# An antibody Fv against a SUI1 domain-containing protein

The surface covered by this Fv comprises two helical stretches and adjoining loop residues of a SUI1 domain-containing protein from Pentapetalae. All structures, and all judgments of whether an edit strengthens, weakens or preserves binding, are computed rather than measured.

Target sequence: MVELDIQIPSAFDPFAEAEEFGRTGTKDYVHIRIQQRNGKKSLTTIQGLKQDLSADKILKCLKKEFCCNGNVVHDNELGKIIQLQGDQRKKVAHFLVDAGIVQKDQIKIHGF

Starting Fv: VH: QVQLQESGPGLVKPSETLSLTCTVSGFSVLFKQLHWVRQAPGKGLEWLGVIIAGGKTDYNTPFTSRLTISVDTSKNQFSLKLSSVTAADTAVYYCARVLRQALGHWGQGTLVTVSS VL: EIVLTQSPDFQSVTPKEKVTITCRASQSIGNDLHWYQQKPDQSPKLLIKHASTLESGIPSRFSGSGSGTDFTLTINSLEAEDAATYYCQQLLNGRATFGQGTKLEIK

Folding the sequences together gives this model.
């Protein structure tokens, strides 16, 4: 892992090379993305949380702690996806690691 | 403001169960990494265990048969039970929360004395 | 299991001197090494996280360095209030371990 702290420029992702090497062996990541919308605030999405964790309960905590709106959507391939209003990528990453939900090396932060 | 405060009996008899509660304000215990640490008089800090999101626990090896950590989200509390105590379990017990991957918030600590 | 070994166990120090405390990990832990101060009859207090990041509200005379297995806490100009026991601690993989502590006293 590179020097840490969420200040890594575009991606908090020491595993970019791992995606190239073993796609099937690396599919247990949690992906945090930013989605731009014309004339609206950006959305942060969280994909890949383990199914034994309640996405609805996690969302409730995130909305309260980040003071933002959000919802859970279902995708046929990707499963449950948490959406948060605004660019919450850094806050989400800290929350998930601090909660013990994922390890730092299992998170991929995407986009701008 | 964030506060953690330990509570429970200050005196426990040998062979009984030590039971402590950490009452939390300023954050929800749900989906948090919450630790218990103790310190015998004049000794260093000793990690006891952790409870993480989903209610999973992990205990320091000497305590795996005696220690239970649990969380009560309705009361915003988490608890420690240590069974079959002896004088060696006399210590100040701390609860602590992970923030930014370090133990950033600590309770004031509570002394538990194991004595007949 | 990751073992942290501090040195020295005890140090008696004159005010305004520079103090160095070391912590060695039994295996590489990157920068996942944190320093705590504990004054008598008080809870531990986080000083430095991730080897070198000073916690908010901690005086700038405290600094940390190191990575991998060898870490150092430095107090550049010791003040009387710095008399305390100092612990290093790691939390890699959620299982915490502490160094045995270094007690600083004022001469």
């Amino acid at each position: 892992m590179v020097e840490l702290d969420i200040q890594i420029p575009s991606a908090f992702d020491p595993f970019a090379e791992a995606e190239e090497f073993g796609r099937t062996g690396t599919k247990d990541y949690v992906h945090i993305r930013i989605q731009q919308r014309n004339g609206k605030k950006s959305l942060t999405t969280i994909q890949g949380l383990k199914q034994d964790l309640s996405a609805d309960k996690i969302l409730k905590c995130l909305k309260k702690e980040f003071c933002c709106n959000g919802n859970v959507v279902h995708d046929n391939e990707l499963g449950k996806i948490i959406q948060l209003q605004g660019d919450q990528r850094k806050k989400v990453a800290h929350f998930l690691v601090d909660a013990g939900i994922v390890q730092k090396d299992q998170i991929k932060i995407h986009g701008f | 403001q964030v506060q953690l405060q330990e509570s429970g009996p200050g005196l426990v008899k040998p062979s009984e169960t030590l039971s402590l509660t950490c009452t939390v304000s300023g954050f929800s215990v749900l989906f948090k990494q919450l630790h218990w640490v103790r310190q015998a008089p004049g000794k260093g800090l000793e990690w006891l265990g952790v409870i993480i999101a989903g209610g999973k626990t992990d205990y320091n090896t000497p305590f795996t048969s005696r220690l239970t950590i649990s969380v009560d989200t309705s009361k915003n509390q988490f608890s420690l039970k240590l069974s079959s105590v002896t004088a060696a379990d006399t210590a100040v017990y701390y609860c602590a929360r992970v923030l930014r991957q370090a133990l950033g918030h600590w309770g004031q600590g509570t002394l538990v004395t194991v004595s007949s | 299991e990751i073992v942290l070994t501090q040195s020295p166990d005890f140090q008696s120090v004159t005010p305004k001197e520079k103090v160095t405390i070391t912590c060695r990990a039994s295996q590489s832990i990157g920068n996942d090494l944190h320093w705590y101060q504990q004054k008598p009859d008080q809870s531990p207090k986080l000083l430095i996280k991730h080897a070198s990041t000073l916690e908010s509200g901690i005086p700038s005379r405290f600094s940390g360095s190191g990575s991998g297995t060898d870490f150092t806490l430095t107090i550049n100009s010791l003040e009387a209030e710095d008399a305390a026991t100092y612990y290093c601690q790691q939390l890699l993989n959620g299982r915490a371990t502490f160094g045995q502590g270094t007690k600083l006293e004022i001469k």

Binder residues are marked HC (heavy chain) or LC (light chain) and numbered sequentially along each chain; unmarked residues belong to the target. Each mutant is compared with the parent, the best design at that point.

## Heavy-chain contacts along the helices

HC V98L lengthens a CDR-H3 valine that rests against target D98. In silico, the mutant's affinity declines relative to the parent. Its binding geometry is uncertain, but leucine may be too long for the space beside the helix.

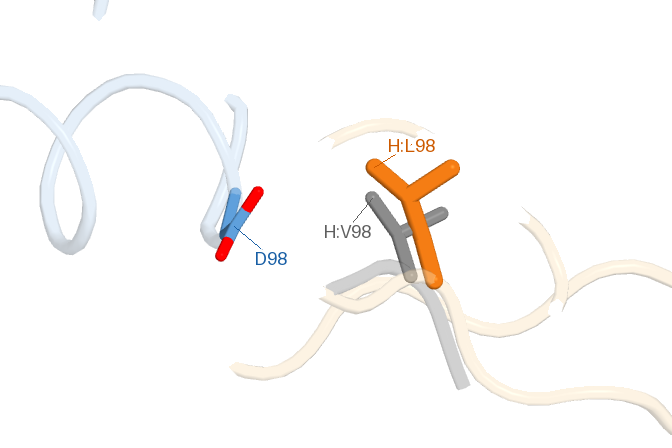
HC V98L beside target D98, with the old side chain in gray, the new one in orange and the target in blue. The close-ups each come from a single predicted structure, whose polar contacts are dashed; a bond that most other predictions lack is treated as absent in the text.

HC Q33L replaces a CDR-H1 glutamine that hydrogen-bonds to the backbone of target D98 and lies against A99. Following this edit, the modelled complex is far less stable. The mutant cannot be placed reliably. Leucine has no side-chain amide, so loss of the hydrogen bond may contribute.

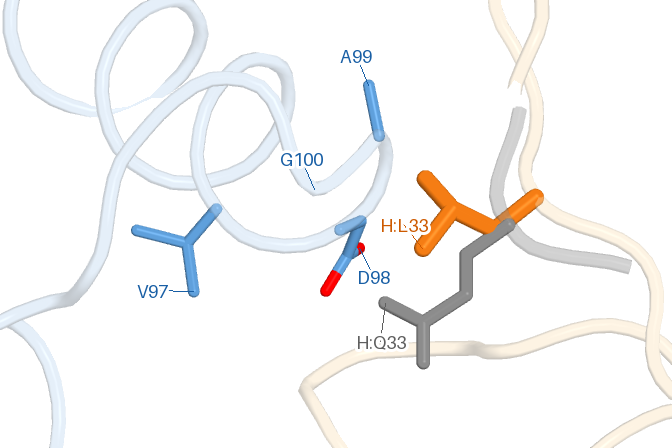
HC Q33L, overlaid on the parent's pose, with target V97, D98, A99 and G100.

HC R100K alters a CDR-H3 arginine that leans on and hydrogen-bonds to target H94, while its backbone bonds to D98. With lysine introduced, the predicted verdict is impaired binding. No dependable structure emerges, but both residues are cationic, so positive charge alone appears insufficient here.

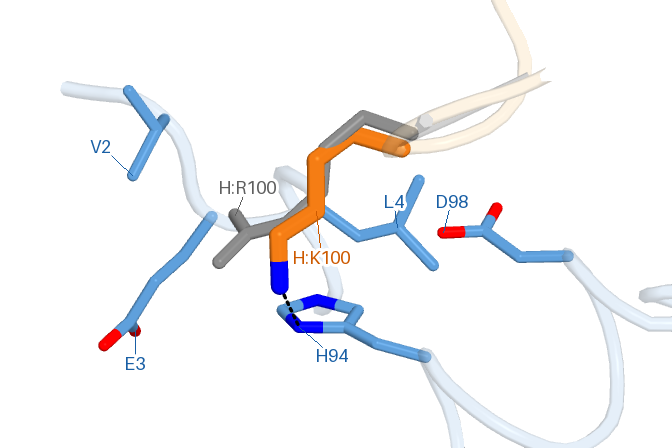
HC R100K with target H94, D98 and the N-terminal residues V2, E3 and L4.

HC L30Q puts a neutral amide in place of a CDR-H1 leucine that contacts target C61. The computed effect on binding is about neutral, and the parent stays. Glutamine only grazes K57 and C61, suggesting that leucine's hydrophobic contact contributes little.

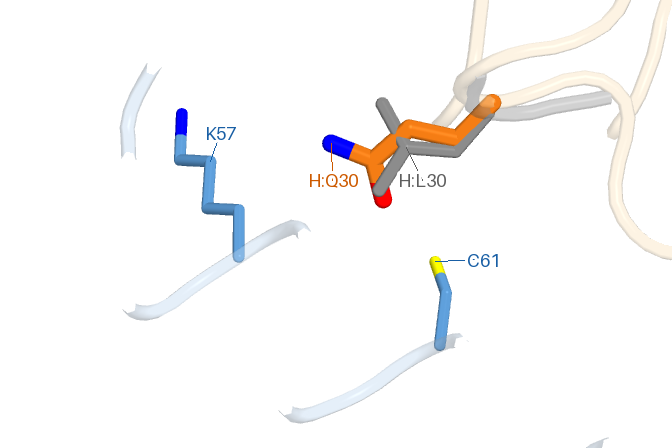
HC L30Q with target K57 and C61.

HC Q101G removes a CDR-H3 side chain that lies against target V97, at a position whose backbone bonds to D98. Predicted binding is roughly flat against the parent, and glutamine is retained. Glycine preserves the backbone bond. Elsewhere, LC N31 gains a hydrogen bond to target K104 and HC Q33 loses its bond to the D98 backbone, so gains and losses may offset each other.

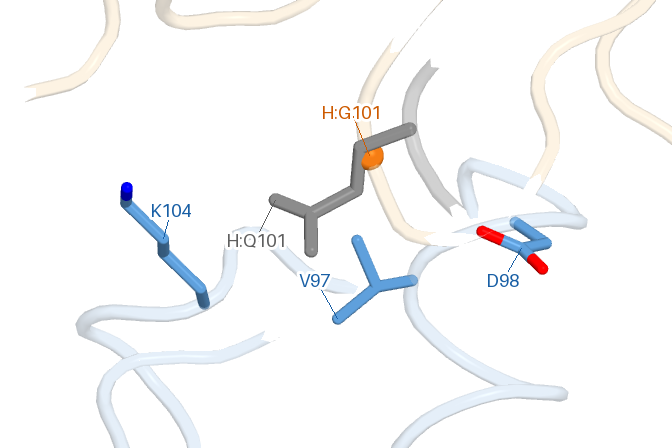
HC Q101G with target V97, D98 and K104.

## The light-chain edge

LC G94F adds an aromatic ring at a CDR-L3 position that has no persistent target contact. The predicted effect on binding is positive, and this mutant becomes the parent. The phenylalanine settles against target G100, in the loop following the helix. Because glycine leaves its backbone exposed, G100 plausibly offers a good resting surface for a flat ring.

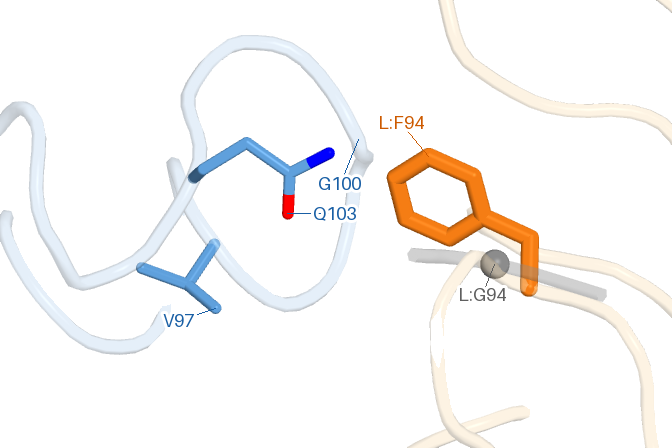
LC G94F with target V97, G100 and Q103.

LC N31S shortens a CDR-L1 residue that does not consistently reach the target in the parent. In silico, affinity is on par with the parent's, and the edit is not kept. Serine makes no lasting contact either, as expected of a position outside the main interface.

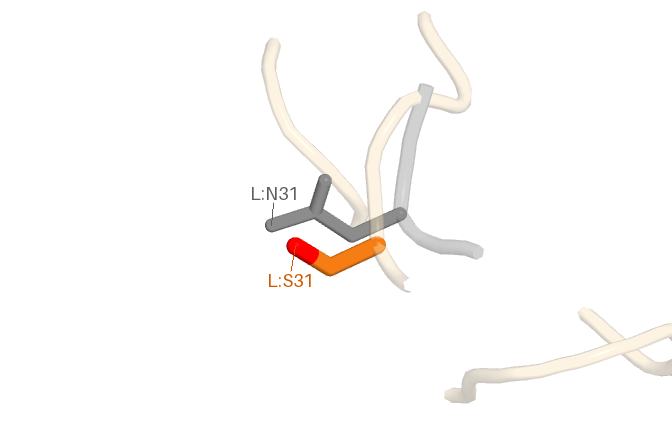
LC N31S, with no target residue near enough to be drawn.

## The CDR-H1 and CDR-H2 face

HC K32W exchanges a CDR-H1 lysine, salt-bridged to target E65, for tryptophan. After this edit, the complex is predicted to be far less stable. The new contacts cannot be assigned with confidence. A neutral indole cannot replace the charge pair, and its bulk may add a steric penalty.

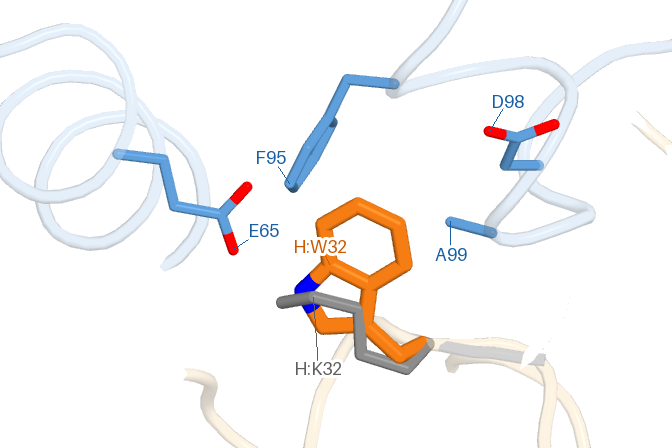
HC K32W, overlaid on the parent's pose, with target E65, F95, D98 and A99.

HC F31I changes a phenylalanine that nestles among target K57, I58, C61, F95 and I101, spanning both helical stretches. The computed verdict is a large impairment of binding. No trustworthy arrangement is found for the mutant. Isoleucine is hydrophobic too, but its shorter, branched shape probably cannot fill this site as the ring does.

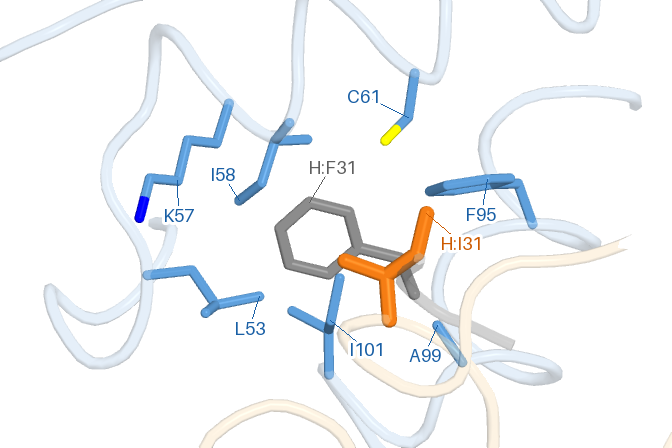
HC F31I amid target residues including K57, I58, C61, F95 and I101.

HC A53S adds a hydroxyl to a CDR-H2 alanine that touches target A99 and I101 and forms a backbone-to-backbone hydrogen bond with A99. The modelled effect on binding is detrimental. Serine keeps the backbone bond and the I101 contact, and trades packing against A99 for a hydrogen bond to that residue's backbone. The added bond may not repay the cost of stripping water from a hydroxyl in nonpolar surroundings.

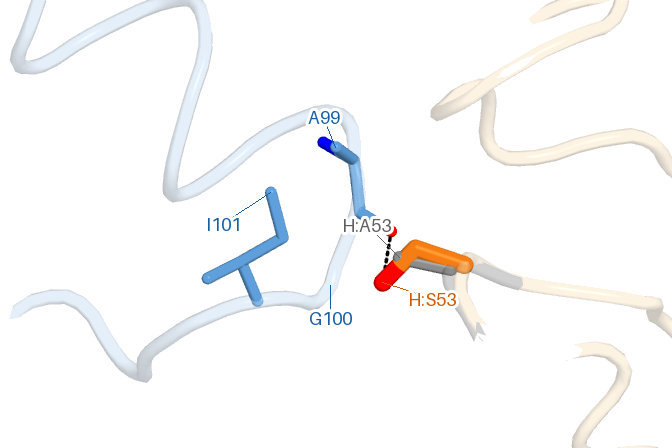
HC A53S with target A99, G100 and I101.

## The helical surface and its neighboring loop

HC R100N shortens and neutralizes the arginine, which in this parent rests against target H94 and bonds through its backbone to D98. Computed binding is about level with the parent's, so arginine stays. Asparagine hydrogen-bonds to H94 and preserves the backbone bond. Although lysine was tested in an earlier parent, the comparison suggests that a planar polar group suits H94 and that charge is dispensable.

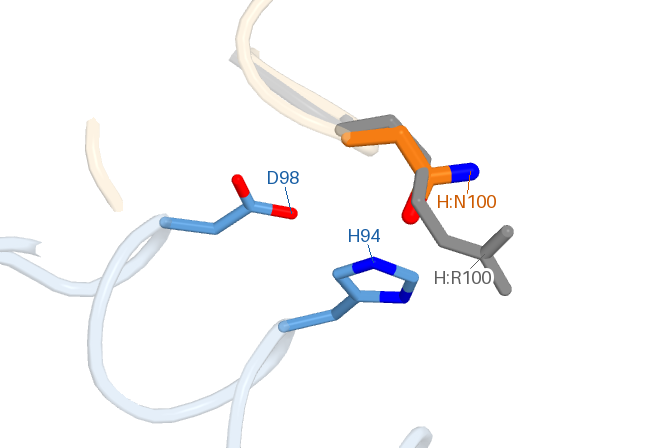
HC R100N with target H94 and D98.

HC F31W enlarges the ring seated among target K57, I58, C61, F95 and I101. The expected effect on binding is strongly negative. The mutant's placement is unresolved, but the indole is probably too large. Together with the isoleucine result, this points to a site that selects for size and shape as well as hydrophobicity.

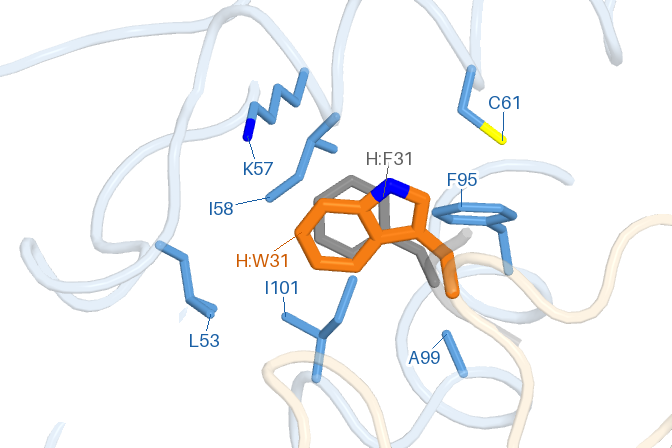
HC F31W amid target residues including K57, I58, C61, F95 and I101.

LC F94S swaps the ring lying against target G100 for a small polar side chain. In silico, affinity falls below the parent's. Serine, like the original glycine, has no sustained contact with the target. This supports the inference that phenylalanine helps through its packing, rather than simply by replacing a flexible glycine.

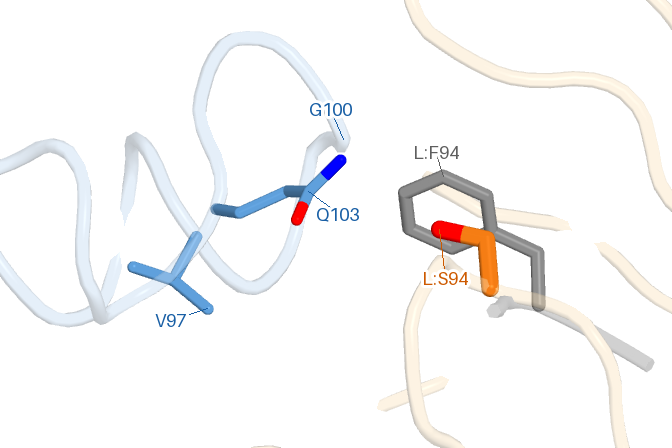
LC F94S with target V97, G100 and Q103.

HC L30E introduces a carboxylate where leucine contacts target C61. Following this edit, the modelled complex is more stable, and the mutant becomes the parent. Glutamate only brushes K57 and C61, much as glutamine does. Since the similarly sized amide brings no gain in the earlier parent, attraction to the positively charged K57 is a plausible cause, although no salt bridge is seen.

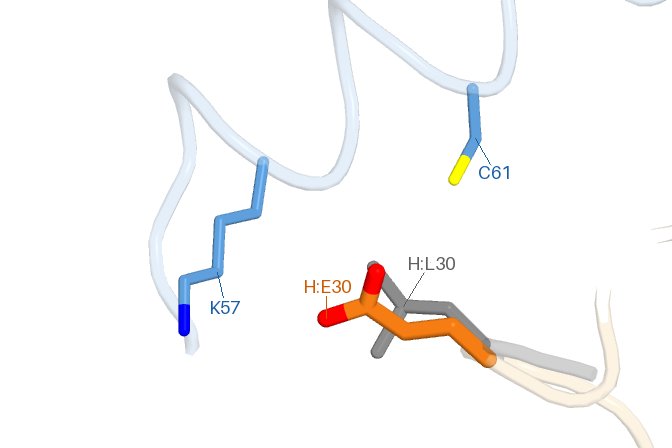
HC L30E with target K57 and C61.

HC L99Y places tyrosine at a CDR-H3 position where leucine makes only glancing contact with target D98. The predicted verdict is improved binding, and the edit is carried forward. Tyrosine also just skims D98, while HC E30 now sits against C61 and LC F94 loses a contact with Q103. These shifts do not clearly explain the gain.

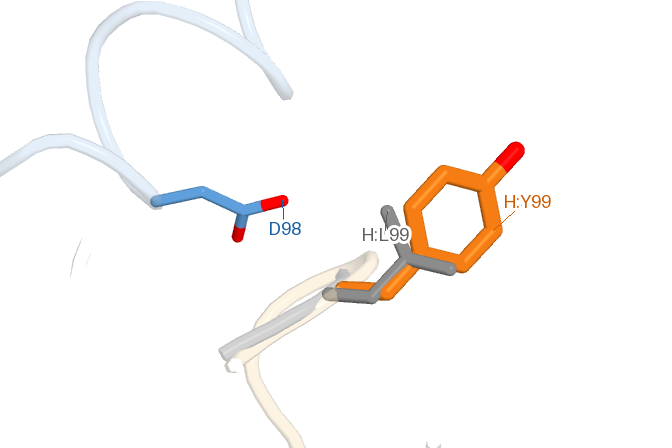
HC L99Y with target D98.

## The interface as a whole

The best design combines HC L30E/L99Y with LC G94F. It is predicted to bind far better than the starting Fv, with moderate confidence in the modelled interface.

Final Fv: VH: QVQLQESGPGLVKPSETLSLTCTVSGFSVEFKQLHWVRQAPGKGLEWLGVIIAGGKTDYNTPFTSRLTISVDTSKNQFSLKLSSVTAADTAVYYCARVYRQALGHWGQGTLVTVSS VL: EIVLTQSPDFQSVTPKEKVTITCRASQSIGNDLHWYQQKPDQSPKLLIKHASTLESGIPSRFSGSGSGTDFTLTINSLEAEDAATYYCQQLLNFRATFGQGTKLEIK

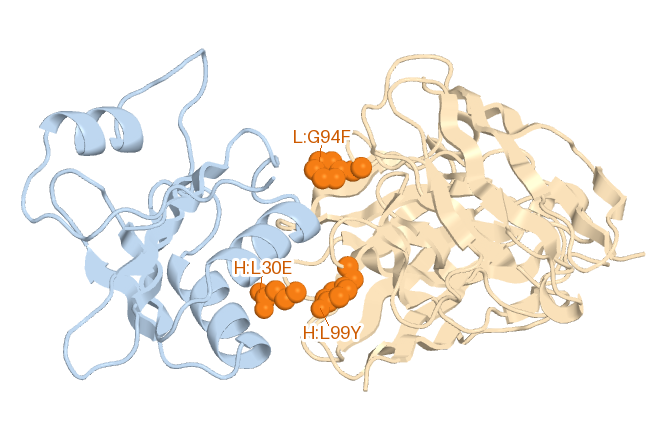
The final complex, with the target in pale blue, the binder in pale orange and the side chains changed by HC L30E/L99Y and LC G94F as orange spheres.

The predictions favor a heavy-chain core that closely matches the target's helices. HC F31 supplies a phenyl ring to the site lined by K57, I58, C61, F95 and I101, HC K32 a positive charge for E65, and HC Q33 an amide for the D98 backbone. Compact nonpolar side chains suit HC A53, against A99 and I101, and HC V98, against D98. The backbones of HC R100 and HC Q101 also bond to D98. Their side chains allow some latitude, with asparagine tolerated at the former and glycine at the latter.

Around this core, the predictions favor an aromatic ring at LC 94 against G100, an acidic residue at HC 30 near K57 and, for unclear reasons, tyrosine at HC 99. They disfavor isoleucine or tryptophan at HC 31, hydrophobic replacements for HC K32 or HC Q33, a hydroxyl at HC 53, a longer side chain at HC 98, lysine at HC 100 and a small residue at LC 94.